The target is a DUF3168 domain-containing protein from Alphaproteobacteria: MATPQTFEPIEDFLKSQWTDTPLVFENEDWPTPDEPEPFVFVEIFGDLMDQASIGAETQAANRWRENGQLSLHVLVPRGGGTRKARQLSRQLYDLFRGQEIGAIRFGMASIGAGEPGEMDGNYYRMTVTIDVERDEG

The starting design is a 68-residue minibinder: PSFPEESEINLSAHMLIFNLKQQGIHSKEDLIKAAKEVLAEIEKENPELKEFHELVLERVREILRRQQ

Predicted complex (target, then binder):
Amino acid sequence: MATPQTFEPIEDFLKSQWTDTPLVFENEDWPTPDEPEPFVFVEIFGDLMDQASIGAETQAANRWRENGQLSLHVLVPRGGGTRKARQLSRQLYDLFRGQEIGAIRFGMASIGAGEPGEMDGNYYRMTVTIDVERDEG
Amino acid sequence: PSFPEESEINLSAHMLIFNLKQQGIHSKEDLIKAAKEVLAEIEKENPELKEFHELVLERVREILRRQQ
């Protein structure tokens, strides 16, 4: 469960920079098309981790860190090969590689075509997973 | 943190709903009924998935409740 300070800037950045497919976010009522079409399902996870145990040089300098994960599930119609999914996944990976959004940093990232999900139906899926950090305080 | 496990439940639930809506099923009650049927059919050949499917179905109910 990511805080608004983490998920809102990432959501806004994606909406401003990504136009190649629809973006579908968690808990969003998406008007599902009649036929399969490429889209990206976005998940943003976060754990708030208190780092007050560092005991900082001053109490005002104590920092709190939210560690999280951005998962970008690229879904394309099954049966047309993997070229489109690979292209979109790489473009998403490149969009976040080395990216910083305010206090949000993006770390280790991977592109994986995991085993097909039993619920993917008429879609082929590749997932881009990116570590997320945000410091506050 | 169990991000991959939570993501798998979330993704399965959302994809199940997406595919059922794409088949023309729209009401909450019909979607839940259809989801149960799809999961039960898979369990006939994959009984080890029953515990996972219970989590997926619970998530389907949560998603549909929040969309109303």
């Amino acid at each position: 469960m990511a805080t608004p300070q983490t998920f809102e800037p990432i959501e806004d950045f994606l909406k401003s920079q990504w136009t190649d497919t629809p973006l579908v976010f968690e808990n969003e009522d998406w008007p599902t098309p009649d036929e399969p079409e490429p889209f990206v399902f976005v998940e943003i996870f976060g754990d708030l981790m208190d780092q007050a145990s560092i005991g900082a040089e001053t109490q005002a300098a104590n920092r709190w860190r939210e560690n999280g994960q951005l998962s970008l599930h690229v879904l394309v119609p099954r049966g047309g090969g993997t070229r489109k999914a690979r292209q979109l996944s790489r473009q998403l990976y490149d969009l976040f590689r080395g990216q910083e959004i305010g206090a949000i940093r993006f770390g280790m990232a991977s592109i994986g075509a995991g085993e097909p999900g039993e619920m993917d139906g008429n879609y082929y899926r590749m997932t881009v997973t990116i570590d997320v950090e945000r410091d506050e305080g | 943190p169990s991000f991959p496990e939570e993501s798998e439940i979330n993704l399965s639930a959302h994809m199940l709903i997406f595919n059922l809506k794409q088949q023309g099923i729209h009401s909450k009650e019909d979607l839940i009924k259809a989801a149960k049927e799809v999961l039960a059919e898979i369990e006939k050949e994959n009984p080890e998935l029953k515990e996972f499917h219970e989590l997926v179905l619970e998530r389907v109910r949560e998603i549909l409740r929040r969309q109303q």

The binder's first helix lies across target strands carrying Phe41, Glu43, Phe45, Asp47, His73 and Arg125. Target loops border the site with Glu26, Trp30 and Met119. All structures and outcomes here are computed, and none has been confirmed by experiment.

The first mutant is L11F. Binder Leu11, in the middle of the first helix, touches target Phe41, His73 and Arg125. Computed binding goes up sharply, and this becomes the working design. Phe11 leaves target Phe41, keeps His73 and Arg125, and reaches Trp30 and Leu75, so the ring probably fills this hollow better. Binder Glu8 also gains a salt bridge to target Arg125, and binder His14 a hydrogen bond to target Glu26.

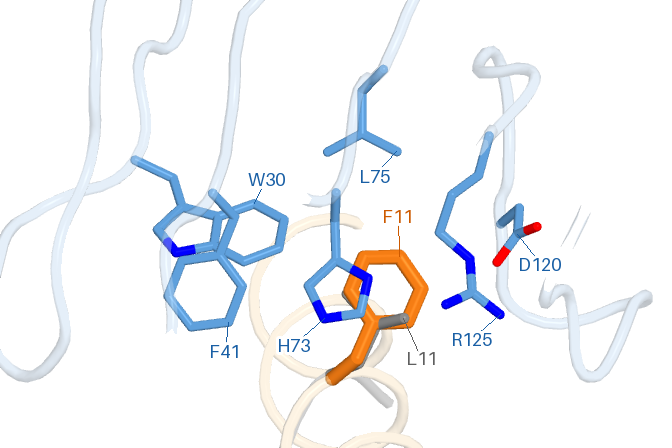
L11F, with the old side chain gray, the new one orange, and target residues including Trp30, His73 and Leu75 blue. Only one of the repeated predictions is pictured each time, with dashes for its possible hydrogen bonds; the text counts only contacts that most of the models share.

Next is F18Y, where binder Phe18 rests against target Trp30, Phe39 and Tyr123. The mutant comes out ahead in the prediction, and the change is kept. Tyr18 gives up target Phe39 but hydrogen-bonds to the backbone of Pro31. Its hydroxyl likely anchors the ring to that loop.

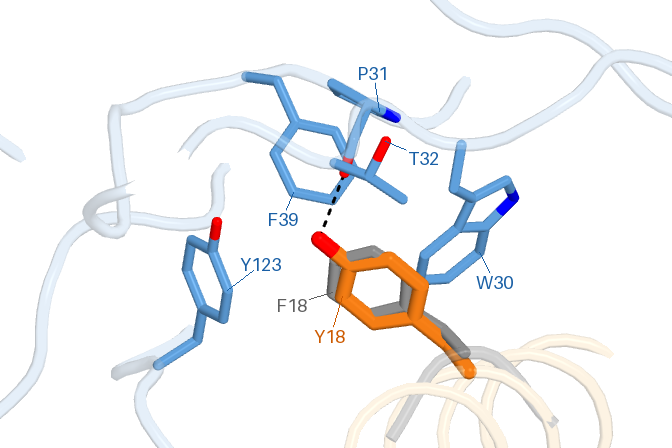
F18Y beside target Trp30, Pro31 and Tyr123.

F3Y alters the start of the helix, where binder Phe3 lies over target Phe45 to Asp47 and Asn67 to Gln69. It is expected to be a much weaker binder, so Phe3 stays. Tyr3 hydrogen-bonds to target Asp47 but leaves Asn67, while binder Ser7 and Asn10 lose bonds to target Ser71 and Glu26, respectively. Accommodating the hydroxyl may shift the helix.

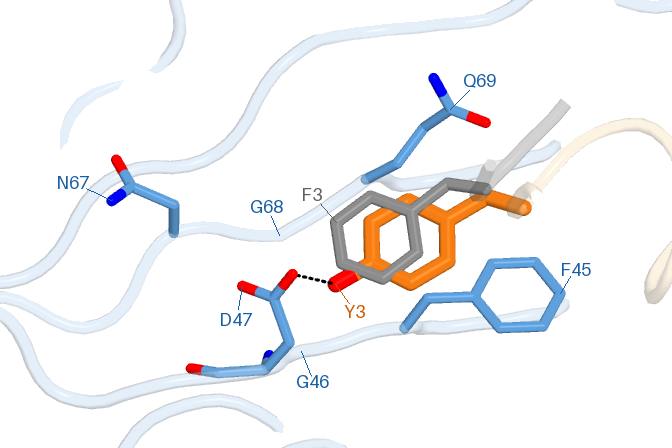
F3Y with target Phe45, Asp47 and Asn67.

P4S replaces binder Pro4, which touches target Gln69. Computed binding goes down steeply, and the change is dropped. Ser4 hydrogen-bonds to that glutamine, but binder Ser7 parts from target Ser71 and binder His14 from target Glu26. These losses may outweigh the new bond.

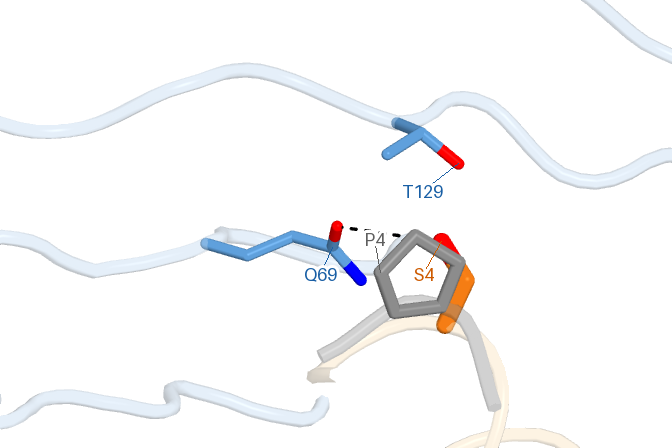
P4S near target Gln69 and Thr129.

F11Q puts an amide where binder Phe11 meets target Trp30, His73, Leu75 and Arg125. It comes out far behind the working design in the prediction. The binder cannot be placed reliably, so its new contacts are unknown. A flexible polar group presumably replaces the ring's packing poorly.

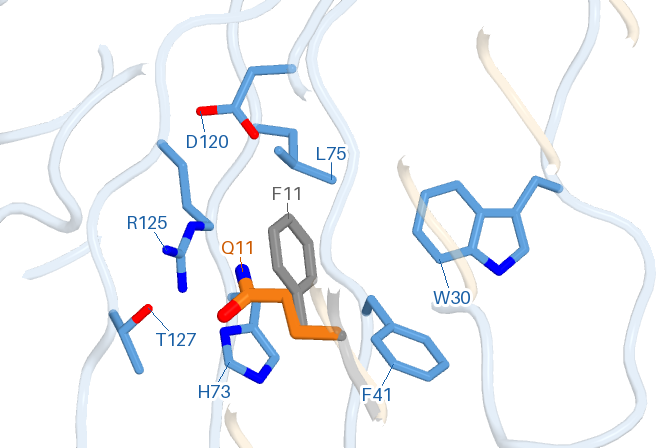
F11Q, overlaid on the earlier design's pose, among target Trp30, His73, Leu75 and Arg125.

E8H changes binder Glu8, the salt-bridge partner of target Arg125. This is predicted to weaken binding greatly, and Glu8 remains. No dependable binding arrangement emerges. Histidine has no negative charge to offer the arginine, which is a plausible cause.

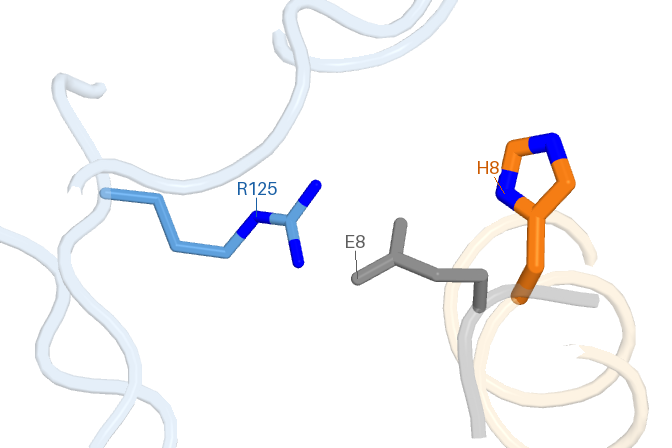
E8H next to target Arg125.

E8S swaps the same glutamate, paired with target Arg125, for a small neutral residue. The mutant falls far behind in the prediction and is set aside. Ser8 makes no lasting contact, and binder Pro4, Ser7 and His14 lose interactions too. Both replacements suggest that the salt bridge helps seat the helix.

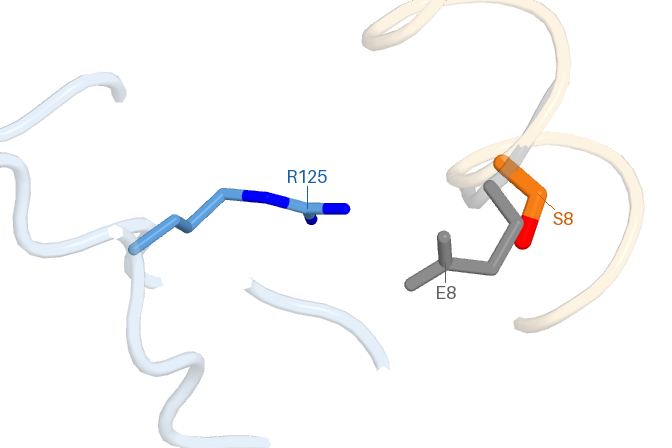
E8S next to target Arg125.

F11W enlarges the binder ring that sits among target Trp30, His73, Leu75 and Arg125. Computed binding goes down heavily, so Phe11 is retained. The binder's placement is too uncertain to read contacts from, but the indole may be too bulky for the hollow.

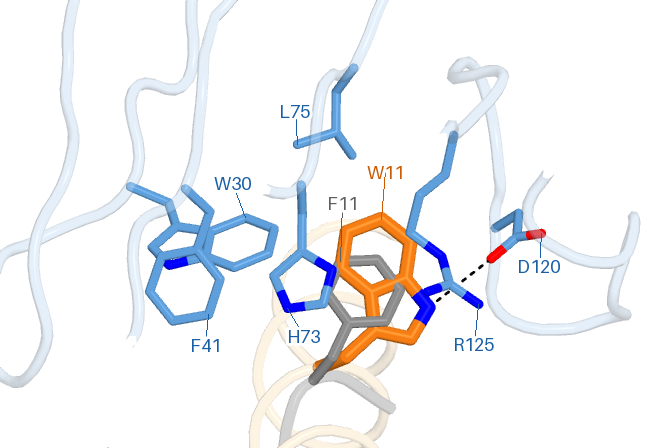
F11W among target Trp30, His73, Leu75 and Arg125.

E6R reverses the charge of binder Glu6, which leans on target Phe45. The mutant is expected to be a stronger binder, and the change joins L11F and F18Y in the working design. Arg6 keeps that contact and adds a salt bridge to target Asp47. A positive charge likely suits this acidic neighbor better.

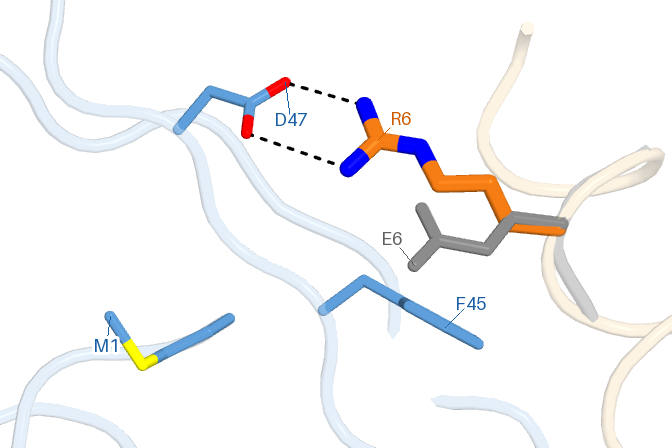
E6R with target Phe45 and Asp47.

L39Y lies in the second helix, where binder Leu39 touches target Met119. Computed binding is essentially unchanged, and Leu39 stays. Tyr39 finds no consistent partner, and binder Ser12 also leaves the methionine. These peripheral contacts seem to contribute little.

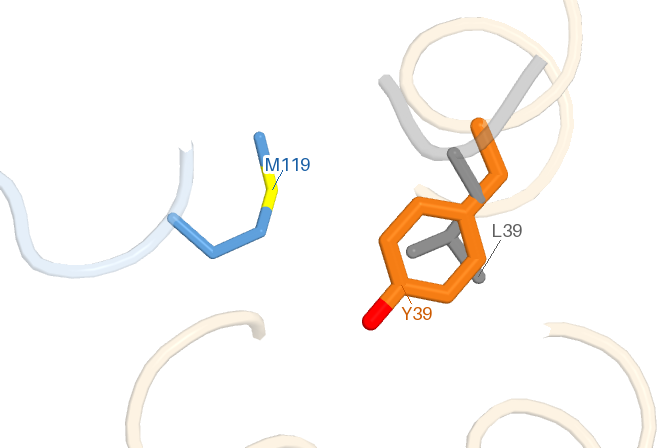
L39Y near target Met119.

N10E changes binder Asn10, which hydrogen-bonds to target Glu26 and Glu43. It is predicted to weaken binding severely and is not kept. Glu10 touches target Phe41 and Glu43, but its charge sits close to both glutamates, and binder His14 loses target Glu26. Repulsion between the acids is the likely reason.

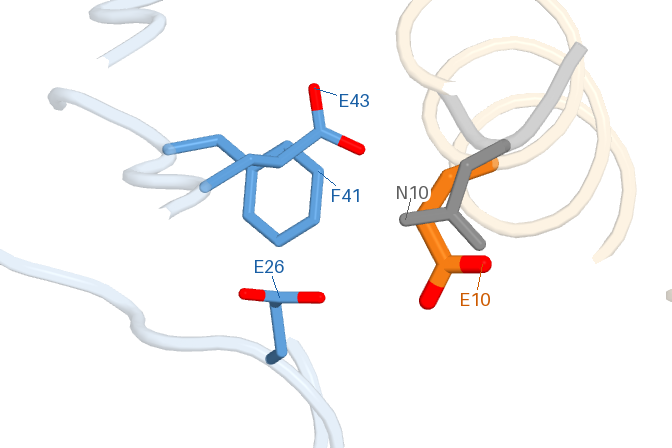
N10E with target Glu26, Phe41 and Glu43.

F11S puts a small hydroxyl side chain in place of binder Phe11, the neighbor of target Trp30, His73, Leu75 and Arg125. The mutant is expected to be a far weaker binder than the working design. Its position on the target is unresolved, though serine would probably leave the hollow largely empty.

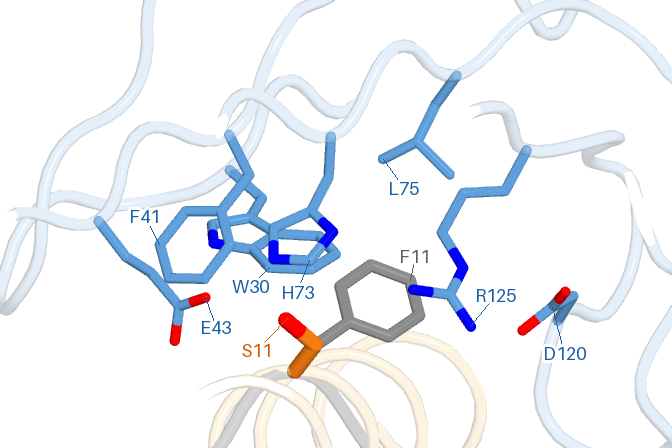
F11S, overlaid on the earlier design's pose, with target Trp30, His73, Leu75 and Arg125.

S7R replaces binder Ser7, which touches target Phe45 and hydrogen-bonds to Glu43, Ser71 and His73. Computed binding goes down sharply, and Ser7 stays. Arg7 reaches target Thr129 and bonds to Gln69, but the serine's hydrogen bonds are gone. Binder His14 and Tyr18 also lose bonds, suggesting that the long side chain displaces the helix.

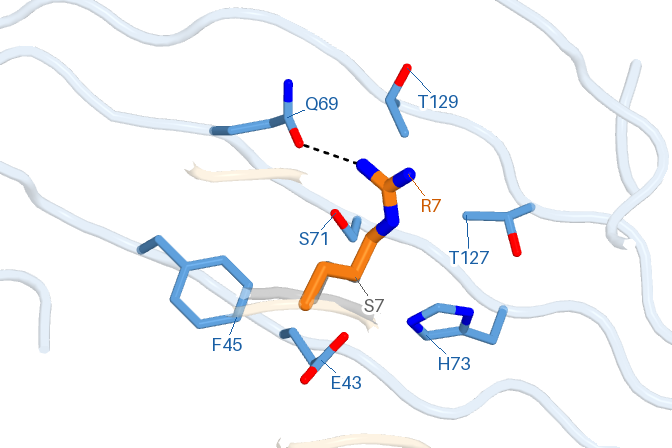
S7R among target Glu43, Gln69, Ser71 and His73.

F11L restores the starting residue where binder Phe11 contacts target Trp30, His73, Leu75 and Arg125. It comes out far behind in the prediction and is discarded. Leu11 regains target Phe41 but misses Trp30 and Leu75, and binder His14 releases target Glu26. The reach of the phenyl ring again appears to matter.

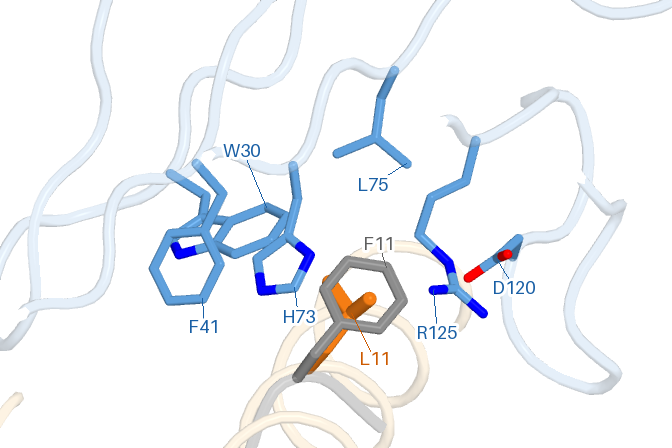
F11L with target Trp30, Phe41 and Leu75.

Y18L changes binder Tyr18, which now lies against target Trp30 and Tyr123 and hydrogen-bonds to Tyr123 and the Pro31 backbone. This is predicted to weaken binding greatly, so Tyr18 remains. Leu18 touches target Trp30 and Thr32 but forms no such bonds. Nonpolar contact alone seems a poor substitute for the ring and its hydroxyl.

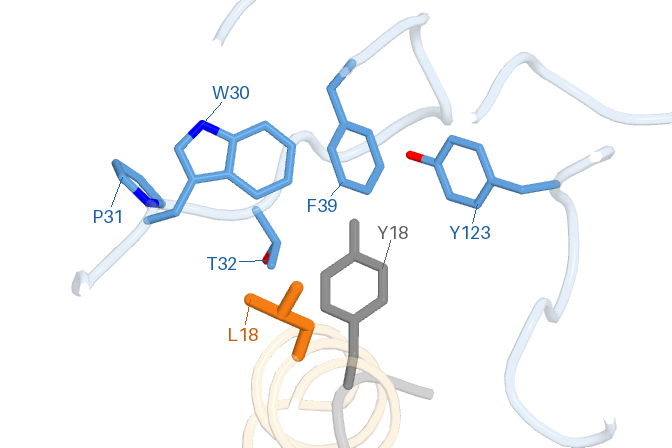
Y18L beside target Trp30, Pro31, Thr32 and Tyr123.

R6P replaces binder Arg6, which rests on target Phe45 and pairs with Asp47. Computed binding goes down steeply, and Arg6 is retained. The modelled complex is too uncertain to interpret. Proline cannot form the salt bridge and may also distort the helix.

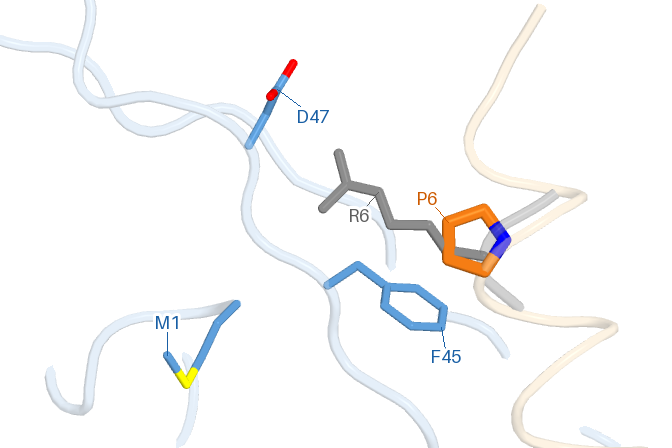
R6P with target Phe45 and Asp47.

P4N returns to binder Pro4 and its contact with target Gln69. The mutant comes out about level in the prediction, and Pro4 stays. Like serine, Asn4 hydrogen-bonds to the glutamine while binder Ser7 loses target Ser71, so neither that lost bond nor proline seems essential. Here binder His14 keeps target Glu26, which may matter, but the local contacts do not explain the difference.

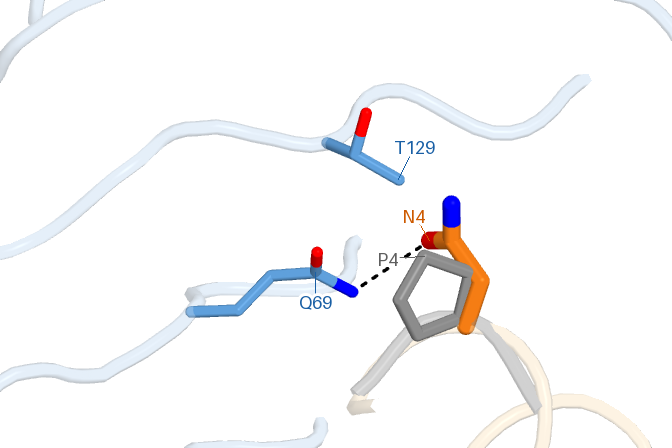
P4N near target Gln69 and Thr129.

The best design carries E6R, L11F and F18Y, and is expected to be a much stronger binder than the start: PSFPERSEINFSAHMLIYNLKQQGIHSKEDLIKAAKEVLAEIEKENPELKEFHELVLERVREILRRQQ

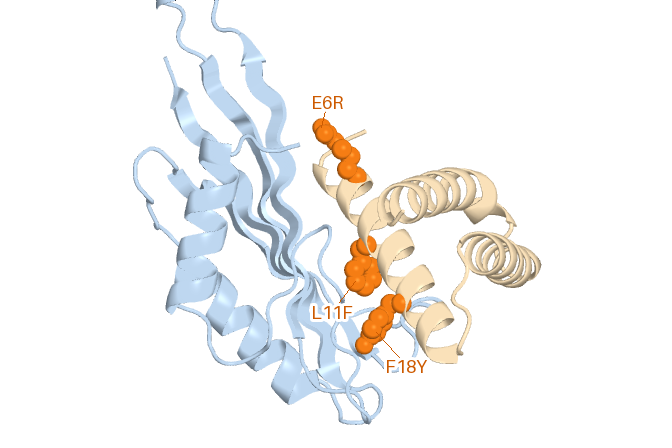
The final complex, with the target pale blue, the binder pale orange, and the E6R, L11F and F18Y side chains as orange spheres.

The predictions favor an interface carried by the binder's first helix, with closely fitted aromatic rings. Position 3 prefers phenylalanine to tyrosine over the target strands around Gly46 and Gly68. Position 11 prefers phenylalanine against target Trp30 and Leu75, with leucine, tryptophan, glutamine and serine all far behind. Position 18 prefers tyrosine, which can bond to the backbone of target Pro31.

Between the rings, the predictions favor matched polar groups: binder Arg6 opposite target Asp47, binder Glu8 opposite target Arg125, a small hydrogen-bonding serine at position 7, and a neutral asparagine at position 10. They argue against an acid beside target Glu26 and Glu43, a long side chain at binder position 7, and proline at position 6. Binder position 4 tolerates asparagine but not serine, and position 39 accepts tyrosine with little computed effect.